A glutamate on a strand of the target, the ADP-ribosyl-(dinitrogen reductase) hydrolase of Psychrobacter, places a negative charge where CDR1 and CDR2 of the starting nanobody (VHH) meet its surface.

Target sequence: MIDEHPITKKLVISEKIADKLKLKPGHQVSKTEIAQCFGNNNNTFLIDKRDRHASTPPTKWFVGETDAGRLIKVCFIEYKGLFYIRTAYEANETEIRIFNRNS

Starting nanobody: QVQLVESGGGVVQAGGSLRLSCAASGSTSNIHRMAWYRQAPGNVRRLVAAIRWDRGATNYEDSVRGRFTISRDNAENTVSLQMNSLKPEDTAIYYCNVQVKVPGLRIPEDSWGQGTQVTVSS

The two are predicted to dock like this:
Amino acid sequence: MIDEHPITKKLVISEKIADKLKLKPGHQVSKTEIAQCFGNNNNTFLIDKRDRHASTPPTKWFVGETDAGRLIKVCFIEYKGLFYIRTAYEANETEIRIFNRNS
Amino acid sequence: QVQLVESGGGVVQAGGSLRLSCAASGSTSNIHRMAWYRQAPGNVRRLVAAIRWDRGATNYEDSVRGRFTISRDNAENTVSLQMNSLKPEDTAIYYCNVQVKVPGLRIPEDSWGQGTQVTVSS
């Protein structure tokens, strides 16, 4: 198959980040699941103000849903039409509430 | 609010089986997903298995795939976890989790059970 989702072509996940997502407990989220989260999200993102001082362009985040119903916090940098993934993991109750309140 | 009541935990020898059950009550008109998590001593709570309420799509942690089966009863708002071929490393407190869609909210809200102990002796 050439591509399953158009969003998959826009995701950039470095080898370092991919290894982190495989190895760190609670962070086991596949590239396919991340693409699903973006595809199901309706382009609603928040800026991570804690990370604004560390990155230009700023880090954005959202809580997305995979096709299986997992609720994932995704942190990424958007640059020249691509989404550079910084981290992804199951969202906790506080993160879900914050996202719901601000989106 | 949603209240969760877990049952079915206990002590079993390695190779044995247990079936956990969790019933949701309260504000349950729009359940999105139910799940089982577990927490072994000194570790973080981790997903074991989850099931989508609408179509029954499932997700399993790799270490339990093929041994554990999650199932749902939509009429009773109940999720069950059949645990076969139990190993000592499955020893943990097992927690039920429910996600409920709330009108006006983009992402469902979570609630957690009190936990039920599963102990697998060698």

That glutamate is E65. Nearby, the binder's CDR3 covers a hydrophobic patch formed by the target's strand residues V63 and L71 and helix residues I96 and F99. Numbering is sequential along each chain, with no antibody scheme, and every change is in the binder. All structures and binding effects described here are computed predictions, not measurements.

## Variant 1: N59→D and P108→R

N59 in CDR2 grazes target E33 and R70, and P108 in CDR3 lightly touches target L71 and I96. Should N59→D and P108→R be made, recognition of the target is predicted to deteriorate. The variant has no reliable modelled placement, and the effects of the two new charges cannot be separated.

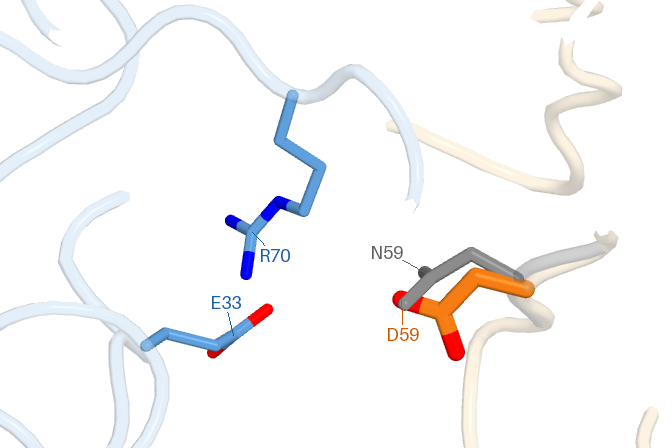
N59→D laid onto the earlier pose, with the old side chain gray, the new one orange, and target E33 and R70 blue. The close-ups each come from a single predicted structure, whose polar contacts are dashed; some don't hold up in repeat predictions, and the text doesn't count them.

## Variant 2: P108→F

P108→F alone replaces the proline at the edge of target L71 and I96. Were the binder to take it on, the expected result would be a loss of binding. No dependable pose emerges. Proline restricts the backbone, so it may serve the loop's shape in a way that a larger hydrophobic ring cannot.

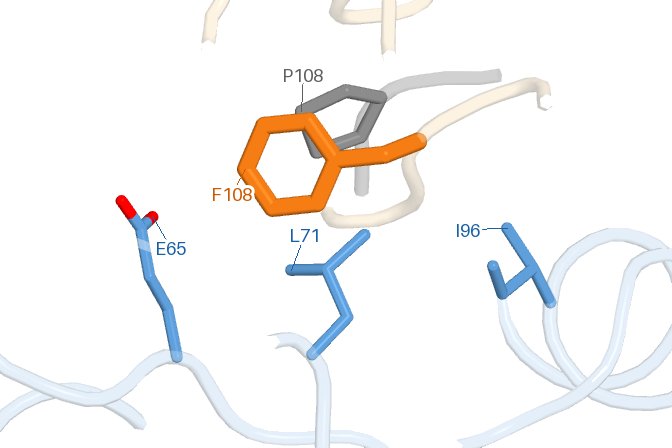
P108→F overlaid on the earlier pose, with target E65, L71 and I96.

## Variant 3: R52→K and P108→T

R52 in CDR2 forms a salt bridge with target E65, hydrogen bonds to the D67 backbone and rests against A68. Here R52→K accompanies P108→T, beside target L71. Predicted binding strength seems lower than for the running best, and the placement is uncertain. Lysine keeps the charge with different hydrogen-bond geometry, but losing the proline could be explanation enough.

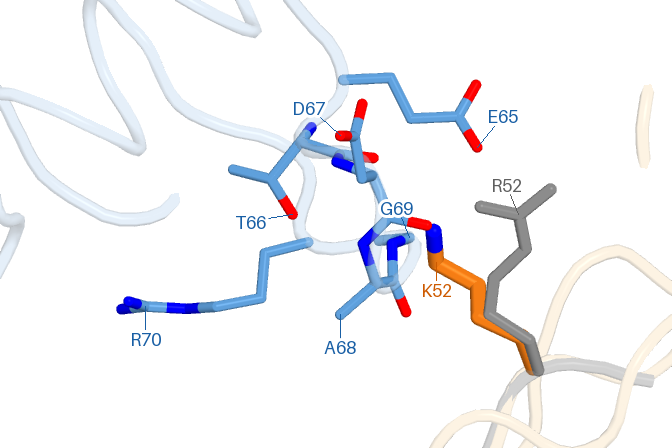
R52→K overlaid on the earlier pose, with target E65 through R70.

## Variant 4: L105→R

L105 in CDR3 lies against the target's helix residue N100. Should L105→R be made, modelled recognition will deteriorate. The arginine's contacts cannot be assigned with confidence, which leaves the cause unexplained.

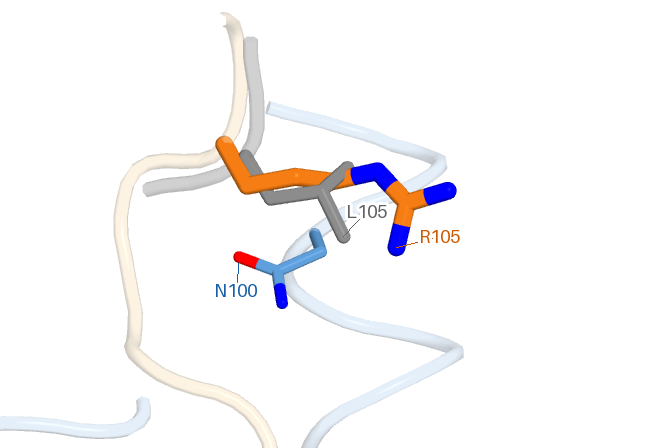
L105→R beside target N100.

## Variant 5: R52→Y and S111→V

R52→Y replaces the arginine paired with target E65, while S111→V alters a CDR3 residue with no lasting target contact. Were the binder to take on both, the predicted result would be weaker binding. The variant finds no settled pose. Either the missing charge or a branched side chain near the base of CDR3 could be responsible.

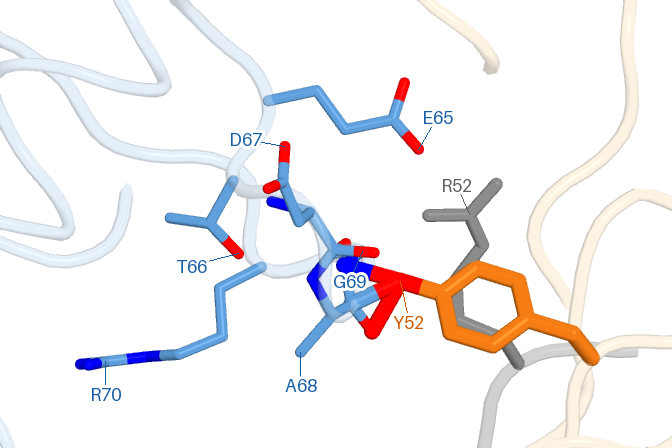
R52→Y with target E65 through R70.

## Variant 6: R33→H and R106→S

R33 in CDR1 leans on target G69. R106 in CDR3 lies against target T44 and F99, and its backbone hydrogen bonds to N100. With R33→H and R106→S, computed binding strength seems lower than for the running best. No trustworthy complex results. Both replacements give up reach and positive charge, and either might account for the decline.

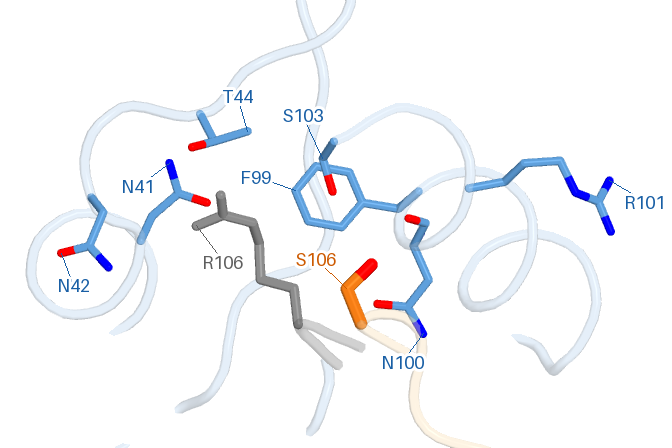
R106→S overlaid on the earlier pose, with target residues including T44, F99 and N100.

## Variant 7: H32→Y and I107→H

H32 in CDR1 hydrogen bonds to target E65. I107 in CDR3 nestles among target V63, L71, I96, F99 and N100, with a backbone hydrogen bond to the last. Should H32→Y and I107→H be made, recognition is expected to deteriorate. The new contacts are unresolved. A polar imidazole probably suits the hydrophobic patch poorly, though the bulkier tyrosine may also contribute.

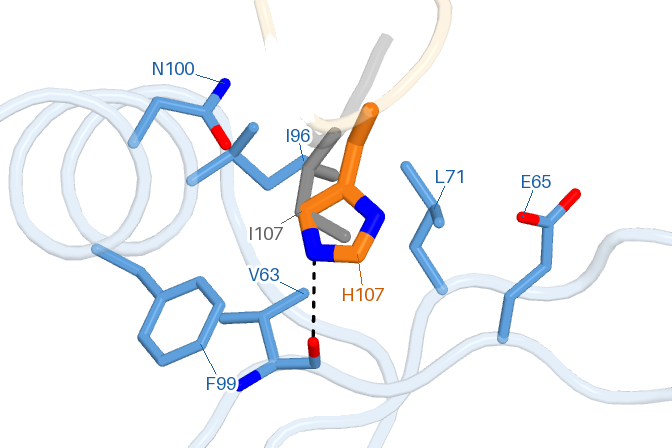
I107→H among target V63, E65, L71, I96, F99 and N100.

## Variant 8: R52→Y and D110→Y

Still on the starting design, R52→Y replaces the salt-bridge partner of target E65, and D110→Y replaces a CDR3 aspartate that only brushes target L71 and I96. Were the binder to take on both, the result would be a predicted improvement in binding. This variant becomes the running best.

Y52 hydrogen bonds to target E65 and the backbones of D67 and G69. Y110 lies against target E93 and I96 and bonds to the A91 backbone, while binder R33 gains a bond to the target's A68 backbone. Since R52→Y fares worse when paired with S111→V, better packing at 110 is a plausible source of the gain, although neither change is isolated.

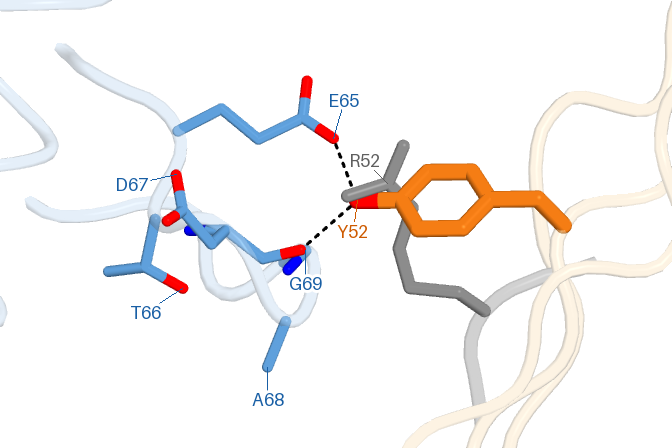
R52→Y with target E65 through G69.

## Variant 9: R33→K

R33 now both touches target G69 and hydrogen bonds to the A68 backbone. Predicted binding strength for the R33→K variant seems far lower than for the running best, with no credible pose. Charge is conserved, so the likely requirement is arginine's reach and its flat guanidinium group, which can donate hydrogen bonds while lying against a loop.

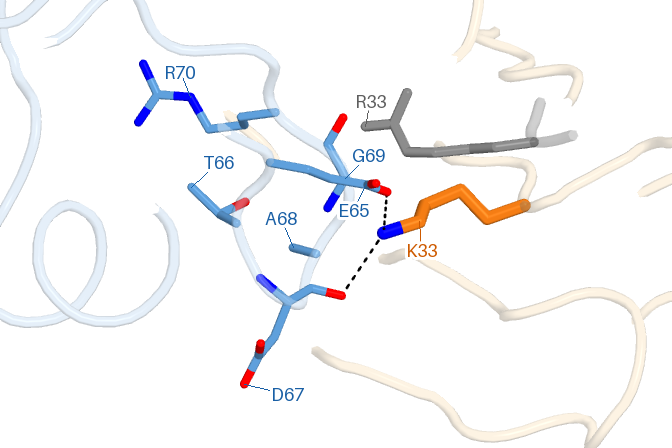
R33→K with target E65 through R70.

## Variant 10: E109→Q

E109 in CDR3 makes no persistent contact with the target. Should E109→Q be made, modelled recognition will continue essentially unaltered. The glutamine also stays free of the target, suggesting that this charge matters little. The change is not carried forward.

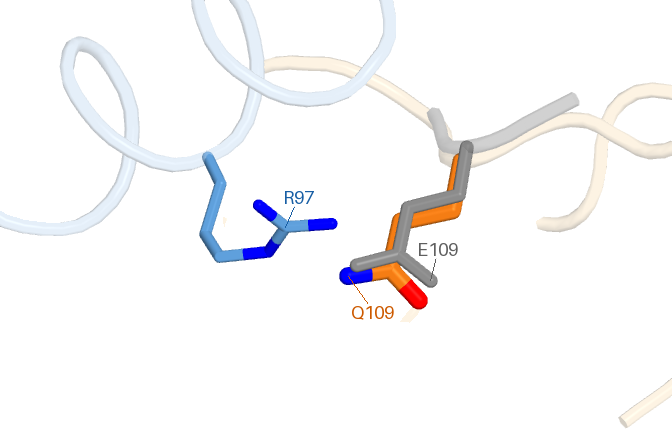
E109→Q with target R97.

## Variant 11: Y52→Q

Y52 hydrogen bonds to target E65 and the D67 and G69 backbones. Were the binder to take on Y52→Q, the computed result would be an improvement in binding, and the change is kept.

Q52 only skims target D67, A68 and G69, while binder framework residue V44 gains contact with target G26. The local contacts do not explain the gain, since hydrogen bonds are lost. Perhaps a smaller side chain lets the nanobody settle more comfortably.

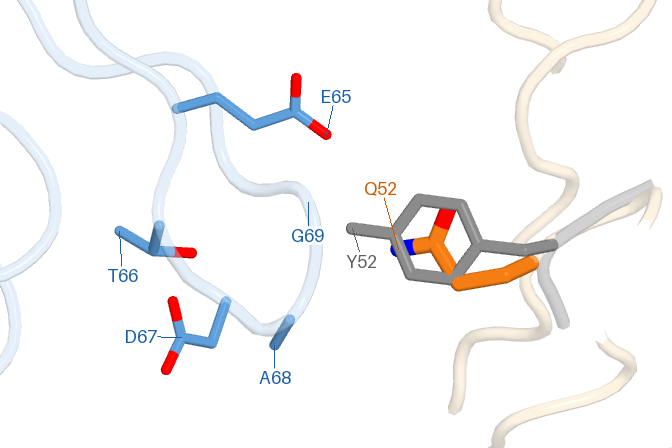
Y52→Q with target E65 through G69.

## Variant 12: R106→Q and I107→P

R106 now hydrogen bonds to target T44 and touches S103, and I107 fills the hydrophobic patch. Both bond to target N100 through their backbones. With R106→Q and I107→P, expected binding strength is far lower than for the running best, and the binder cannot be placed reliably. Proline lacks an amide hydrogen and could disrupt the backbone bonding as well as the packing, but the lost arginine may share the blame.

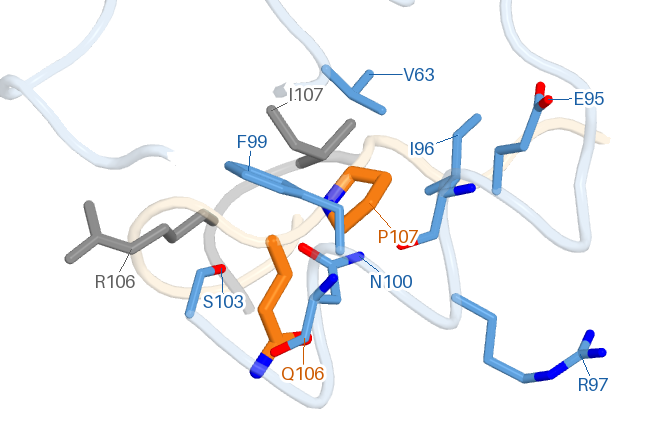
I107→P and R106→Q overlaid on the earlier pose, with target residues including V63, I96, F99, N100 and S103.

## Variant 13: L105→R and Y110→I

L105 rests on target N100. Y110 contacts target L71, E93 and I96 and bonds to the A91 and E93 backbones. Should L105→R and Y110→I be made, recognition is predicted to improve. Both enter the running best.

R105 still rests on target N100, I110 keeps the packing against target E93 and I96 without the hydrogen bonds, and binder R106 regains target F99. L105→R alone is unfavorable in the starting design, so either the compact isoleucine supplies the gain or the arginine behaves differently in this background.

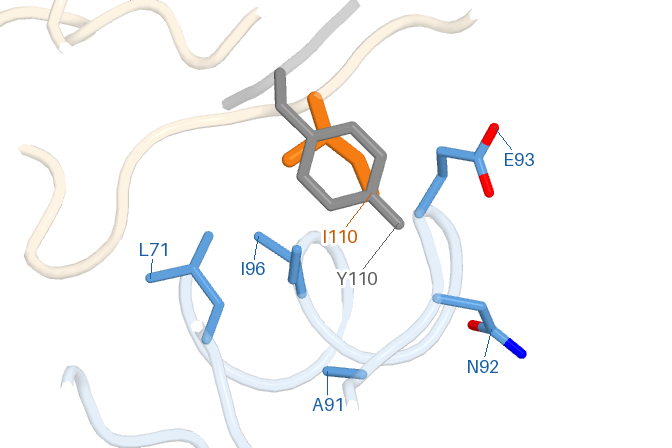
Y110→I with target L71, A91, N92, E93 and I96.

## Variant 14: H32→N and I107→V

H32 bonds to target E65, and I107 contacts target V63, L71, I96 and F99. Were the binder to take on H32→N and I107→V, the result would be about no change in predicted binding. Neither is kept.

N32 preserves the bond to target E65. V107 loses target L71 and I96 but retains V63, F99 and its backbone bond to N100. Each replacement appears to preserve the main interaction, though opposing effects could also cancel.

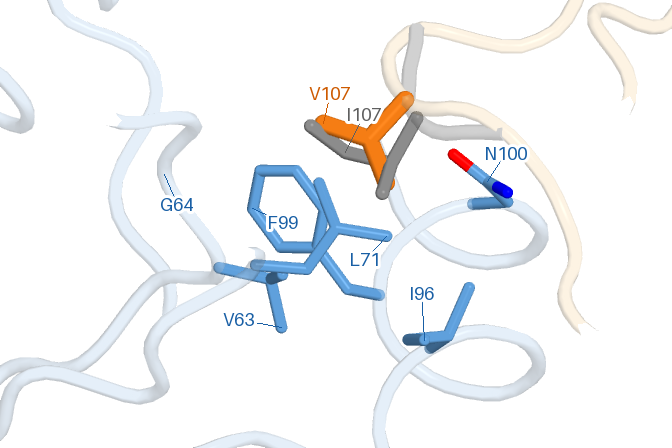
I107→V with target V63, G64, L71, I96, F99 and N100.

## Variant 15: Q99→F

Binder Q99 in CDR3 hydrogen bonds to the target's G69 backbone and lies against L71. Modelled binding strength for the Q99→F variant seems far lower than for the running best. No convincing pose remains. Phenylalanine cannot supply that hydrogen bond, and its rigid ring may crowd the target loop.

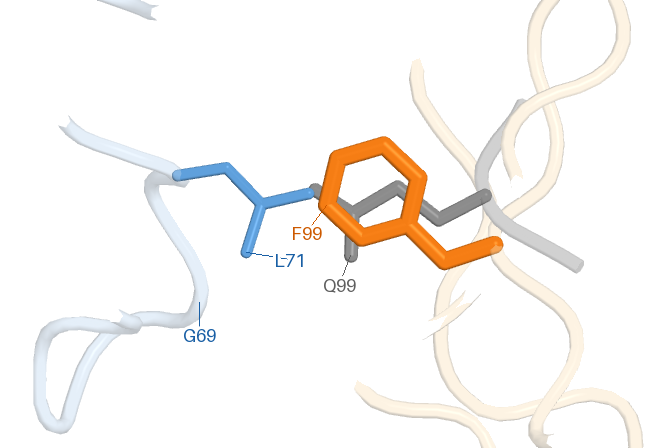
Q99→F with target G69 and L71.

## Variant 16: Q99→F and I110→R

Q99→F, at the contact with target G69 and L71, now comes with I110→R, at the contact with target E93 and I96. Should both be made, predicted recognition will deteriorate sharply. The arrangement of the complex is unclear. Arginine could in principle pair with target E93, but no rescue appears, and Q99→F alone is enough for a large loss.

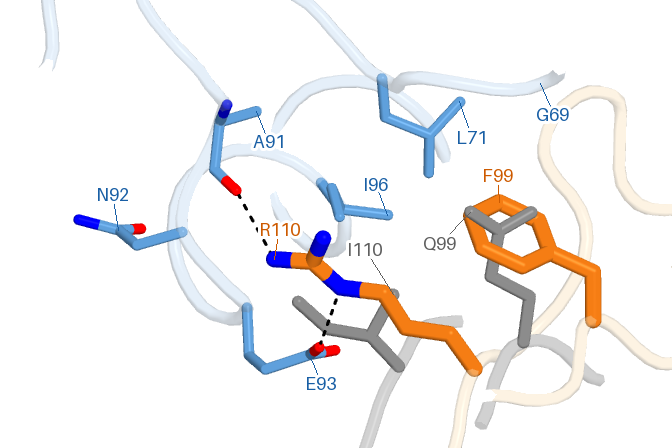
I110→R and Q99→F overlaid on the earlier pose, with target residues including G69, L71, E93 and I96.

## Variant 17: K101→R and I107→V

K101 in CDR3 has no stable target contact, whereas I107 sits in the hydrophobic patch. Were the binder to take on K101→R and I107→V, computed binding would stay about the same. Neither is carried forward.

R101 is likewise unengaged, and V107 again holds target V63, F99 and N100. Binder H32 adds packing against target E65, and binder E109 gains a hydrogen bond to target N100, without net benefit. Valine again appears adequate at 107.

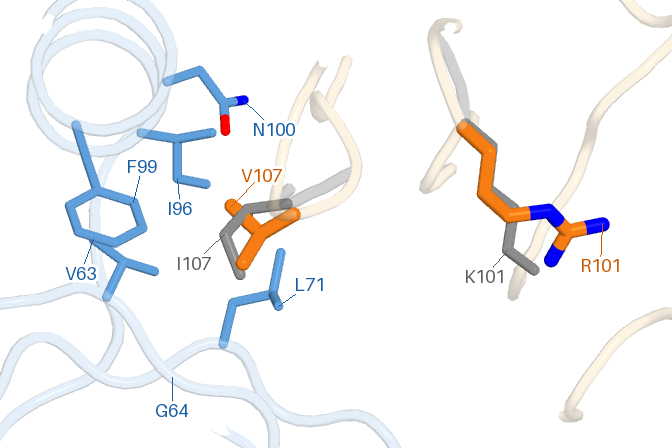
I107→V and K101→R with target residues including V63, L71, I96, F99 and N100.

## The resulting design

The overall best is variant 13, which carries R52→Q, L105→R and D110→I and is predicted to bind far better than the start.

Final sequence: QVQLVESGGGVVQAGGSLRLSCAASGSTSNIHRMAWYRQAPGNVRRLVAAIQWDRGATNYEDSVRGRFTISRDNAENTVSLQMNSLKPEDTAIYYCNVQVKVPGRRIPEISWGQGTQVTVSS

Its interface is modelled with confidence and extends into the framework, where binder Y37 and R46 hydrogen bond to target E90 and Q28 respectively, and binder V44 touches target P25.

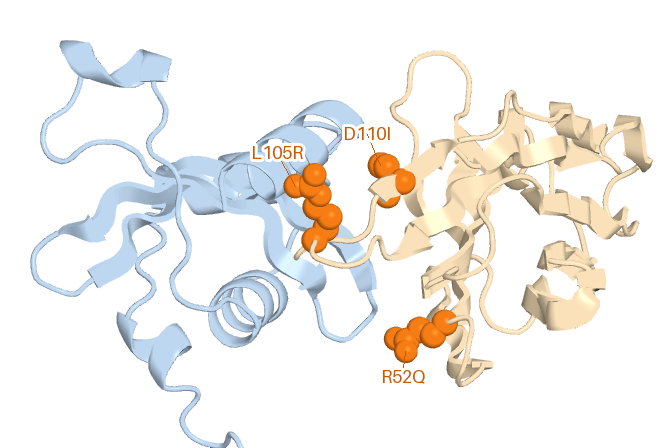
The whole final complex, with the target pale blue, the binder pale orange and the side chains that differ from the start as orange spheres.

## What the target wants

The predictions favor a CDR3 that lays compact hydrophobic side chains over target V63, L71, I96 and F99: isoleucine or valine at 107, proline at 108 and isoleucine at 110. The backbones of binder 106 and 107 should remain free to bond to target N100, with R106 reaching target T44.

Around target E65 to G69, they favor specific polar partners. Single changes give the clearest support for binder R33 and Q99, both bonded to the target backbone. Histidine or asparagine at binder 32 serves target E65, and glutamine is preferred to tyrosine at 52, where a salt bridge appears unnecessary. Binder 101 and 109 seem to tolerate conservative changes, while the value of arginine at 105 remains uncertain.

The predictions argue most strongly against lysine at binder 33 and phenylalanine at 99, and also against replacing P108. Histidine or proline at 107 and shorter side chains at 106 look unfavorable too, though that evidence comes only from paired changes.